User: The target is a cytochrome c domain-containing protein from Chloroflexota.

Target sequence: MINGTEVPPVADLIPENISEGEQLYMEYCASCHGINLEGALNWKIPLEDGTLPPPPQDNSGHTWHHSDAILQRIVLEGGAKLYGGTMPAFDDQLTQEQAAMILDYFKSQWGKDEREYQWWITVTENK

Starting minibinder: QRLYSPARAFLILMQIALKEGISKDIVHELFDVEFEEQGQKEVSDKEIKEVVELMREEFRRRQ

Predicted complex (target, then binder):
Amino acid sequence: MINGTEVPPVADLIPENISEGEQLYMEYCASCHGINLEGALNWKIPLEDGTLPPPPQDNSGHTWHHSDAILQRIVLEGGAKLYGGTMPAFDDQLTQEQAAMILDYFKSQWGKDEREYQWWITVTENK
Amino acid sequence: QRLYSPARAFLILMQIALKEGISKDIVHELFDVEFEEQGQKEVSDKEIKEVVELMREEFRRRQ
């Protein structure tokens, strides 16, 4: 149980998926989101066109607020339709499995409480 | 007396909102204003209870 709510235990991360996810992150994501997952300076401040700069992907950002399904769609379909952002779609370069490996890398960088929240929202989202 | 990380507080608030039918947008907005913008690293039981009441008030206001 997480915080008194009955959910499956938080799944263990598979080291091989984390390692592959890190390589994919460095190849496709780090140029915008930073090699240290730090995001753009002033990432909470919208640009002149109303869009947000690339946010951090570690626990200092808000990525852990979203379910696996939402995060995978953002990576594969980009940000424009989902939240009006400028992040490109990667569905022509990454498979769904590769997107999941990138998420496993993010999860390895989060704290316990962030991981538990994200797990909870993932397993309860379609109630 | 009890202290929580911001992420743990967020989980608690979201679970209450889900149970009471309060929109997730209200939780995000209030968490941002009450804790994140203040730079808080620990959230007390009292602060959680105060934000829960704010969530309920805002939910009623939007009805």

All structures here are predictions, and every effect on binding is read from their scores rather than measured.

How does the binder variant S5Q+L11Y fare?

Model: It is inferior by the score. In the starting design, Ser5 hydrogen-bonds to the target's Asp113, while Leu11 in helix 1 rests against the target's Tyr117 and Trp120. The variant has no reliable predicted placement. Glutamine may be too long for that bond, or tyrosine too bulky for that surface.

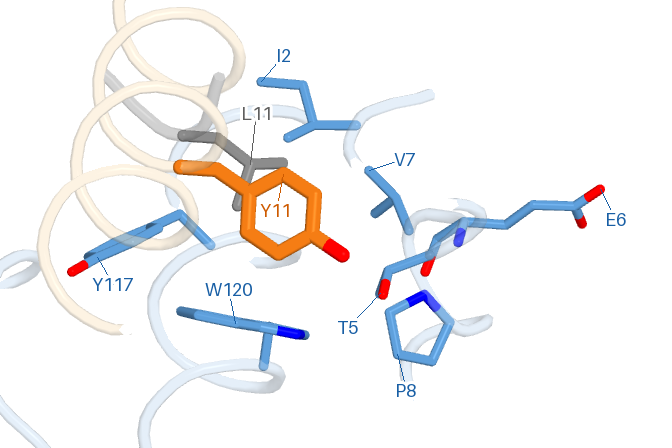
L11Y near target Tyr117 and Trp120, with the old side chain gray, the new one orange and target residues blue. Dashes in these pictures mark polar contacts in a single prediction; some don't hold up in repeat predictions, and the text doesn't count them.

User: What about K24R+F59K?

Model: By the score it is superior, and it becomes the incumbent. In helix 2, Lys24 only grazes the target's Ile121, and arginine brushes Thr124 as well. Position 59 in helix 3 has no lasting target contact before or after. Such faint differences do not explain the gain.

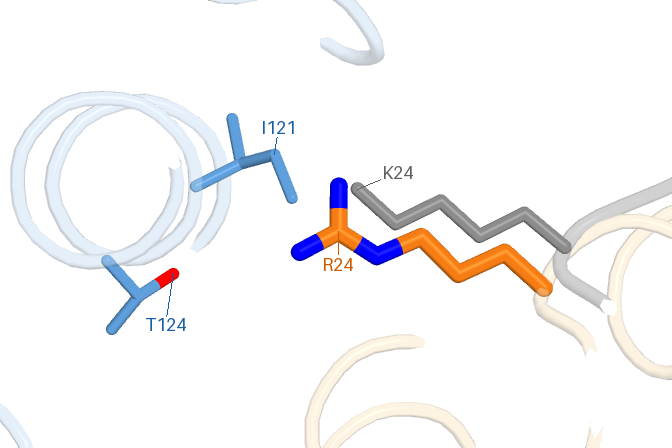
K24R beside target Ile121 and Thr124.

User: And R8G+I12Y on that incumbent?

Model: This variant is far inferior, and its binding position is uncertain. Binder Arg8 forms salt bridges with the target's Asp113 and Glu116, whereas Ile12 has no regular contact. Glycine removes the charge and tends to loosen helices, making it the likelier cause, though the tyrosine may contribute.

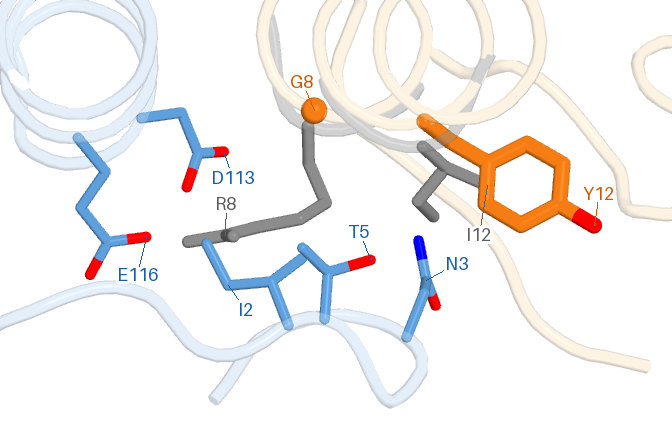
R8G+I12Y with target Ile2, Asn3, Asp113 and Glu116.

User: How does Q15I+E36S do?

Model: It falls far below the incumbent by the score, with no dependable docking. Binder Gln15 lies against the target's Trp120, and Glu36 in helix 2 pairs with the target's Lys44 and hydrogen-bonds to His62. Serine cannot make that salt bridge, and isoleucine branches close to the backbone. Either could be responsible.

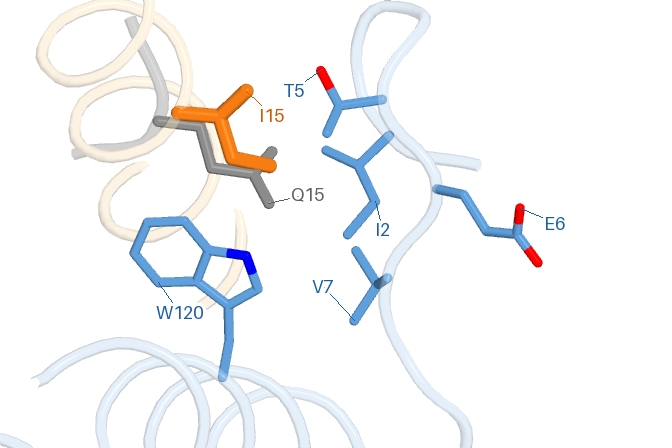
Q15I near target Val7 and Trp120.

User: What happens with A7P+E36M?

Model: The score makes it far inferior, and the model cannot place it reliably. Binder Ala7 nestles against the target's Trp64, Asp113 and Glu114. Proline might strain the start of helix 1, while methionine removes the negative charge facing the target's Lys44.

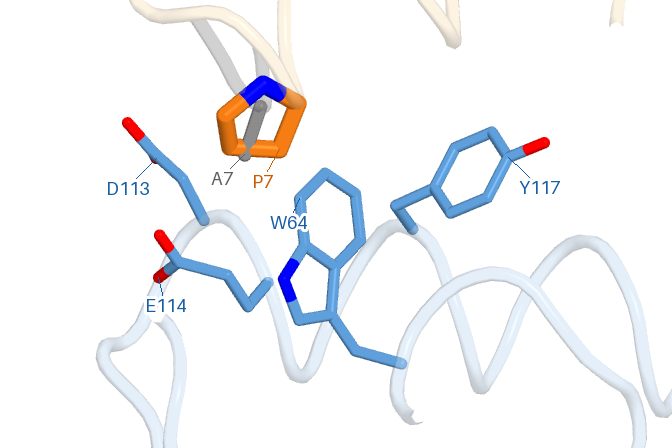
A7P among target Trp64, Asp113 and Glu114.

User: What does S5T+L11I give?

Model: A far inferior variant, without a trustworthy pose. Threonine keeps the hydroxyl that binder Ser5 offers the target's Asp113, and isoleucine is as hydrophobic as Leu11. Both introduce branching next to the backbone, however, so shape may matter at one or both sites.

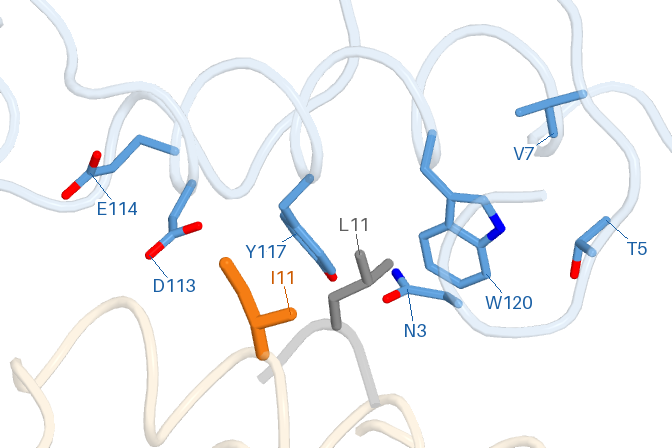
L11I near target Tyr117 and Trp120.

User: How about A7P+R8K?

Model: It is inferior by the score. Binder Pro7 touches the same target residues as alanine. Lys8 keeps the salt bridge to the target's Glu116 but loses Asp113, suggesting that arginine's broad charged tip spans these acids better. Since proline can dock here, suspicion for the lost pose of A7P+E36M shifts toward the methionine.

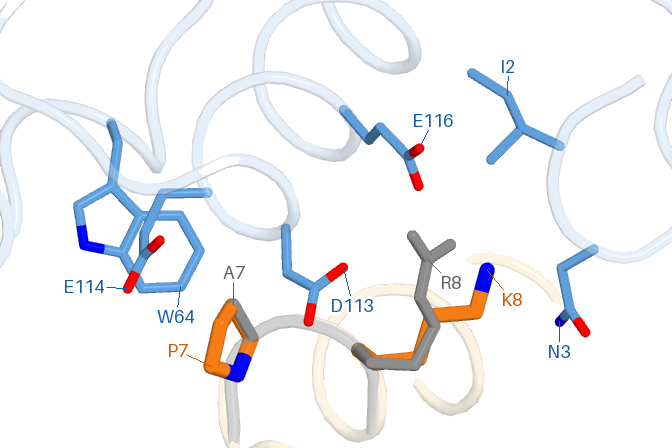
A7P+R8K with target Trp64, Asp113, Glu114 and Glu116.

User: And F10I+M14Y?

Model: The result is far inferior, with no settled placement. Binder Phe10 contacts the target's Trp64, His65 and Tyr117, and Met14 lies across Tyr117 and Trp120. A rigid tyrosine may fit those rings less well than flexible methionine, but the isoleucine could also be at fault.

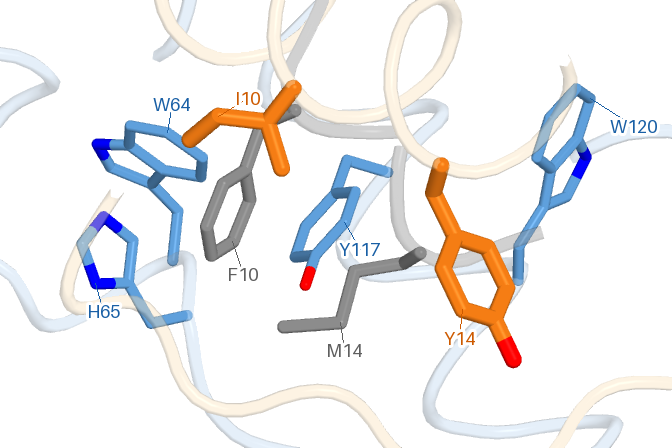
F10I+M14Y with target Trp64, His65, Tyr117 and Trp120.

User: What about F10K alone?

Model: It is superior by the score and takes over as incumbent. Of phenylalanine's target partners, Lys10 keeps only Tyr117. Binder Met14 gains contact with the target's Ile121, while Glu36 loses its salt bridge to the target's Lys44. The contacts do not readily explain the improvement, though a flexible side chain may let helix 1 settle differently. The predictions evidently do not require a ring at position 10.

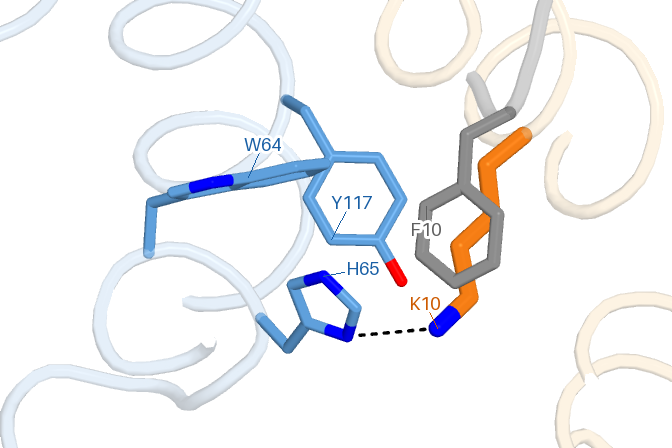
F10K beside target Trp64, His65 and Tyr117.

User: How does L18K+E36D compare?

Model: The score rates it superior, so both changes carry forward. Binder Leu18 touches the target's Ile2 and Trp120, and lysine keeps Trp120, plausibly through its hydrocarbon stem. Asp36 holds on to the target's His62 and restores the salt bridge with Lys44. Binder Lys10 and Phe31 also gain contact with the target's His65, while Arg24 loses packing against Thr124. The recovered charge pair may help, but neither change is tested alone.

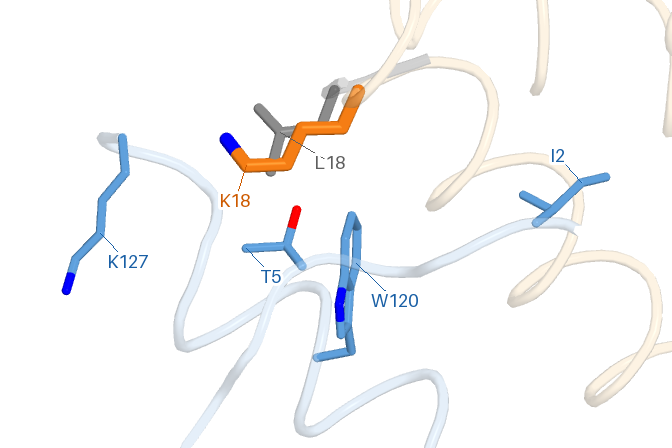
L18K near target Ile2 and Trp120.

User: What does S5Y+R24N do?

Model: It is far inferior, and no convincing complex emerges. In the incumbent, Ser5 bonds to the target's Asp113, and Arg24 hydrogen-bonds to the target's Thr124, including its backbone. Tyrosine may crowd the first site, and asparagine may fall short of the second.

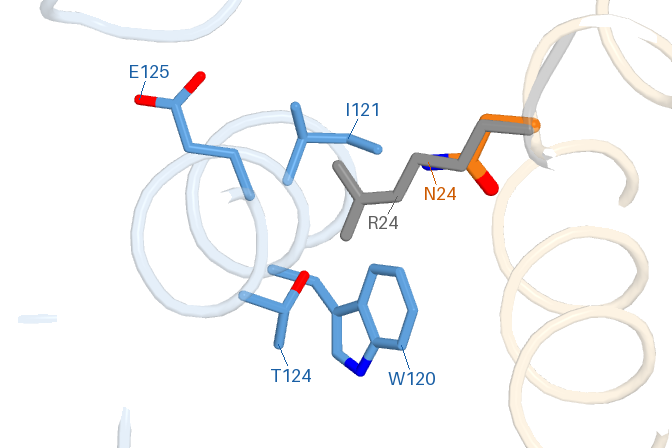
R24N overlaid on the incumbent's pose, near target Ile121 and Thr124.

User: And L3R+P6M?

Model: This one is superior by the score and is the new incumbent. Binder position 3, in the opening loop, has no persistent target contact with either side chain. At the start of helix 1, Pro6 and Met6 alike only skim the target's Trp64. The contacts leave the gain unexplained.

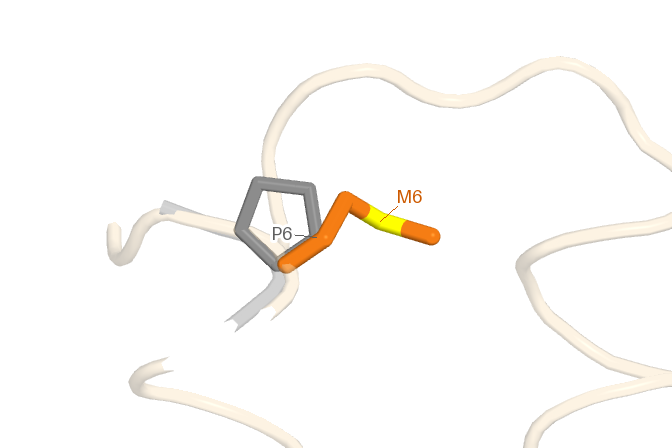
P6M, with no target residue close enough to be drawn.

User: What comes of M14D+Q15L?

Model: By the score it is inferior. Binder Met14 packs against the target's Tyr117, Trp120 and Ile121. Aspartate hydrogen-bonds to both aromatic residues but keeps packing only with Trp120. Leu15 retains Trp120 and adds the target's Val7, giving up glutamine's bond to the Glu6 backbone.

Elsewhere, binder Leu11, Arg24 and His28 gain contacts with target Val7, Ile121 and Tyr117 respectively, and Lys10 loses packing against His65. The new contacts may not repay the cost of putting a charge on a hydrophobic patch, although the leucine could share the blame.

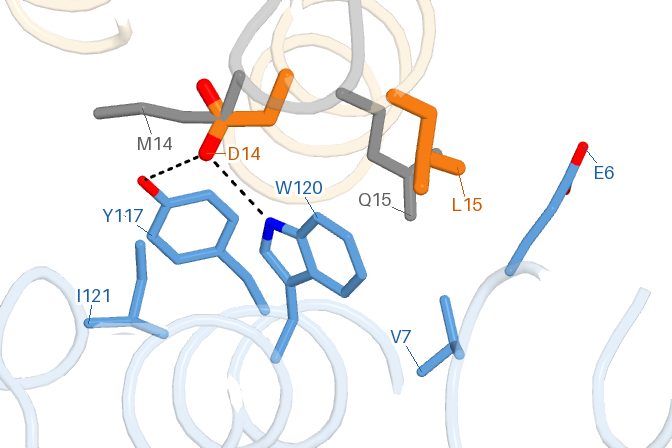
M14D+Q15L with target Glu6, Val7, Tyr117, Trp120 and Ile121.

User: How does A7H+K10R score?

Model: Far inferior, with its position on the target unresolved. Histidine may be too large for the spot binder Ala7 occupies against the target's Trp64, Asp113 and Glu114. Arginine keeps the charge of Lys10 but might disturb its hydrogen bond to the target's His65 and its packing against Tyr117.

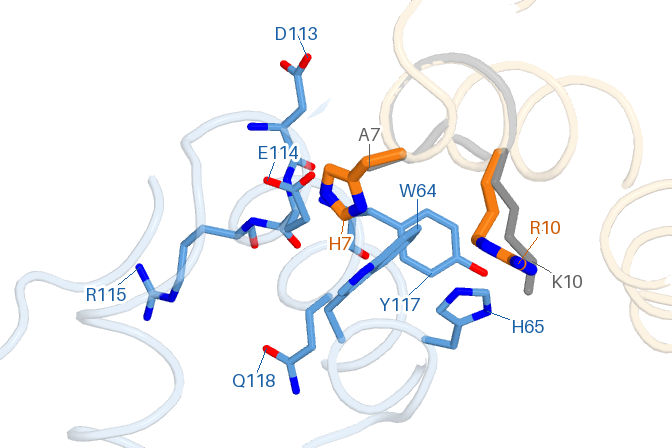
A7H+K10R overlaid on the incumbent's pose, with target Trp64, His65, Asp113, Glu114 and Tyr117.

User: What about R24D+D36S?

Model: The score puts it far behind the incumbent. Binder Arg24 bonds to the target's Thr124, and Asp36 to Lys44 and His62, but neither replacement keeps a steady contact. Binder Met14 also loses the target's Ile121. Shortening one side chain and neutralizing the other probably releases helix 2 at both sites.

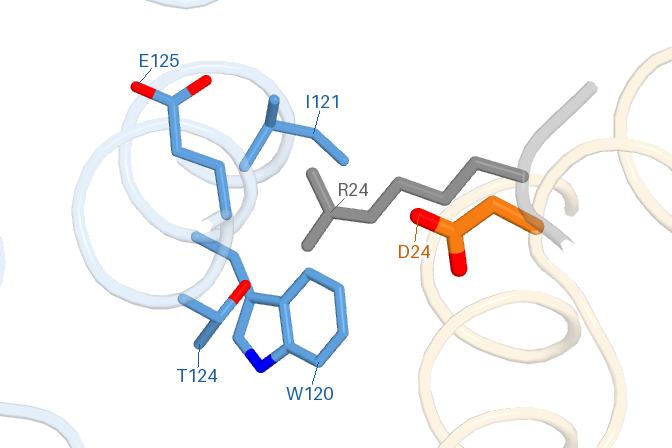
R24D near target Ile121, Thr124 and Glu125.

User: And S5R+K19Y?

Model: It proves far inferior and lacks a credible pose. Binder Lys19 has no regular target contact, which points toward the loss of Ser5 and its bond to the target's Asp113. Arginine complements that acid in charge but may not fit. An effect of the tyrosine cannot be excluded.

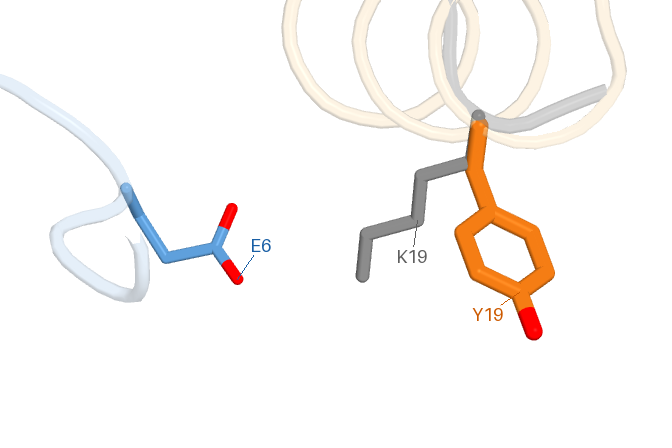
K19Y overlaid on the incumbent's pose, near target Glu6.

User: How does A7K+R24M fare?

Model: It is far inferior by the score, with no reliable docking. Lysine may overfill binder Ala7's site despite the target's neighboring acids, Asp113 and Glu114. Methionine cannot reproduce Arg24's hydrogen bonds to the target's Thr124. Their separate effects are unknown.

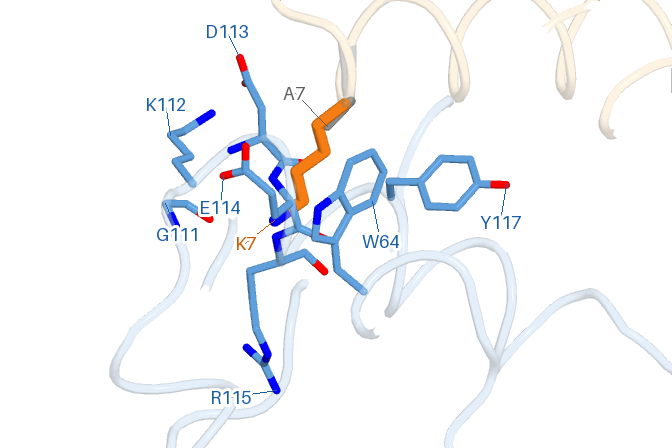
A7K overlaid on the incumbent's pose, among target Trp64, Asp113 and Glu114.

User: Which design is best overall?

Model: The one carrying L3R+P6M+F10K+L18K+K24R+E36D+F59K. It is far superior to the start by the score, and its interface is predicted with confidence.

Final sequence: QRRYSMARAKLILMQIAKKEGISRDIVHELFDVEFDEQGQKEVSDKEIKEVVELMREEKRRRQ

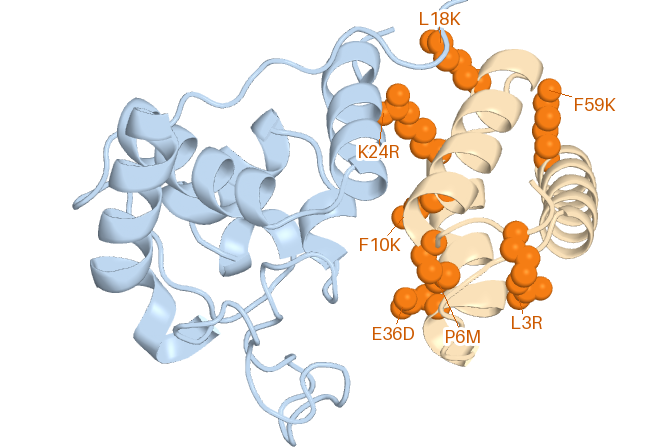
The final complex, with the target pale blue, the binder pale orange and side chains that differ from the start as orange spheres.

User: What does this target want from a binder?

Model: At its acidic patch, the predictions favor a small hydrogen-bonding Ser5 facing target Asp113, a compact Ala7 against Trp64, Asp113 and Glu114, and Arg8 bridging Asp113 and Glu116. Along the target's Tyr117 and Trp120, they favor hydrophobic Leu11 and Met14, with Gln15 and Lys18 also resting on Trp120. Binder position 10 does better as lysine than phenylalanine, and in the final design it reaches target His65 and Tyr117.

On helix 2, the favored design has a long hydrogen-bond donor, Arg24, for target Thr124, Phe31 against His65, and an acid at position 36 for Lys44 and His62.

The predictions argue against larger side chains at binder positions 5 and 7, replacing Arg8 or Leu11, an acid or a ring at 14, losing Arg24's reach and hydrogen bonding, and neutralizing 36. Only F10K is tested alone, so the other preferences are inferences from paired changes, and whether any of these designs really binds is unknown.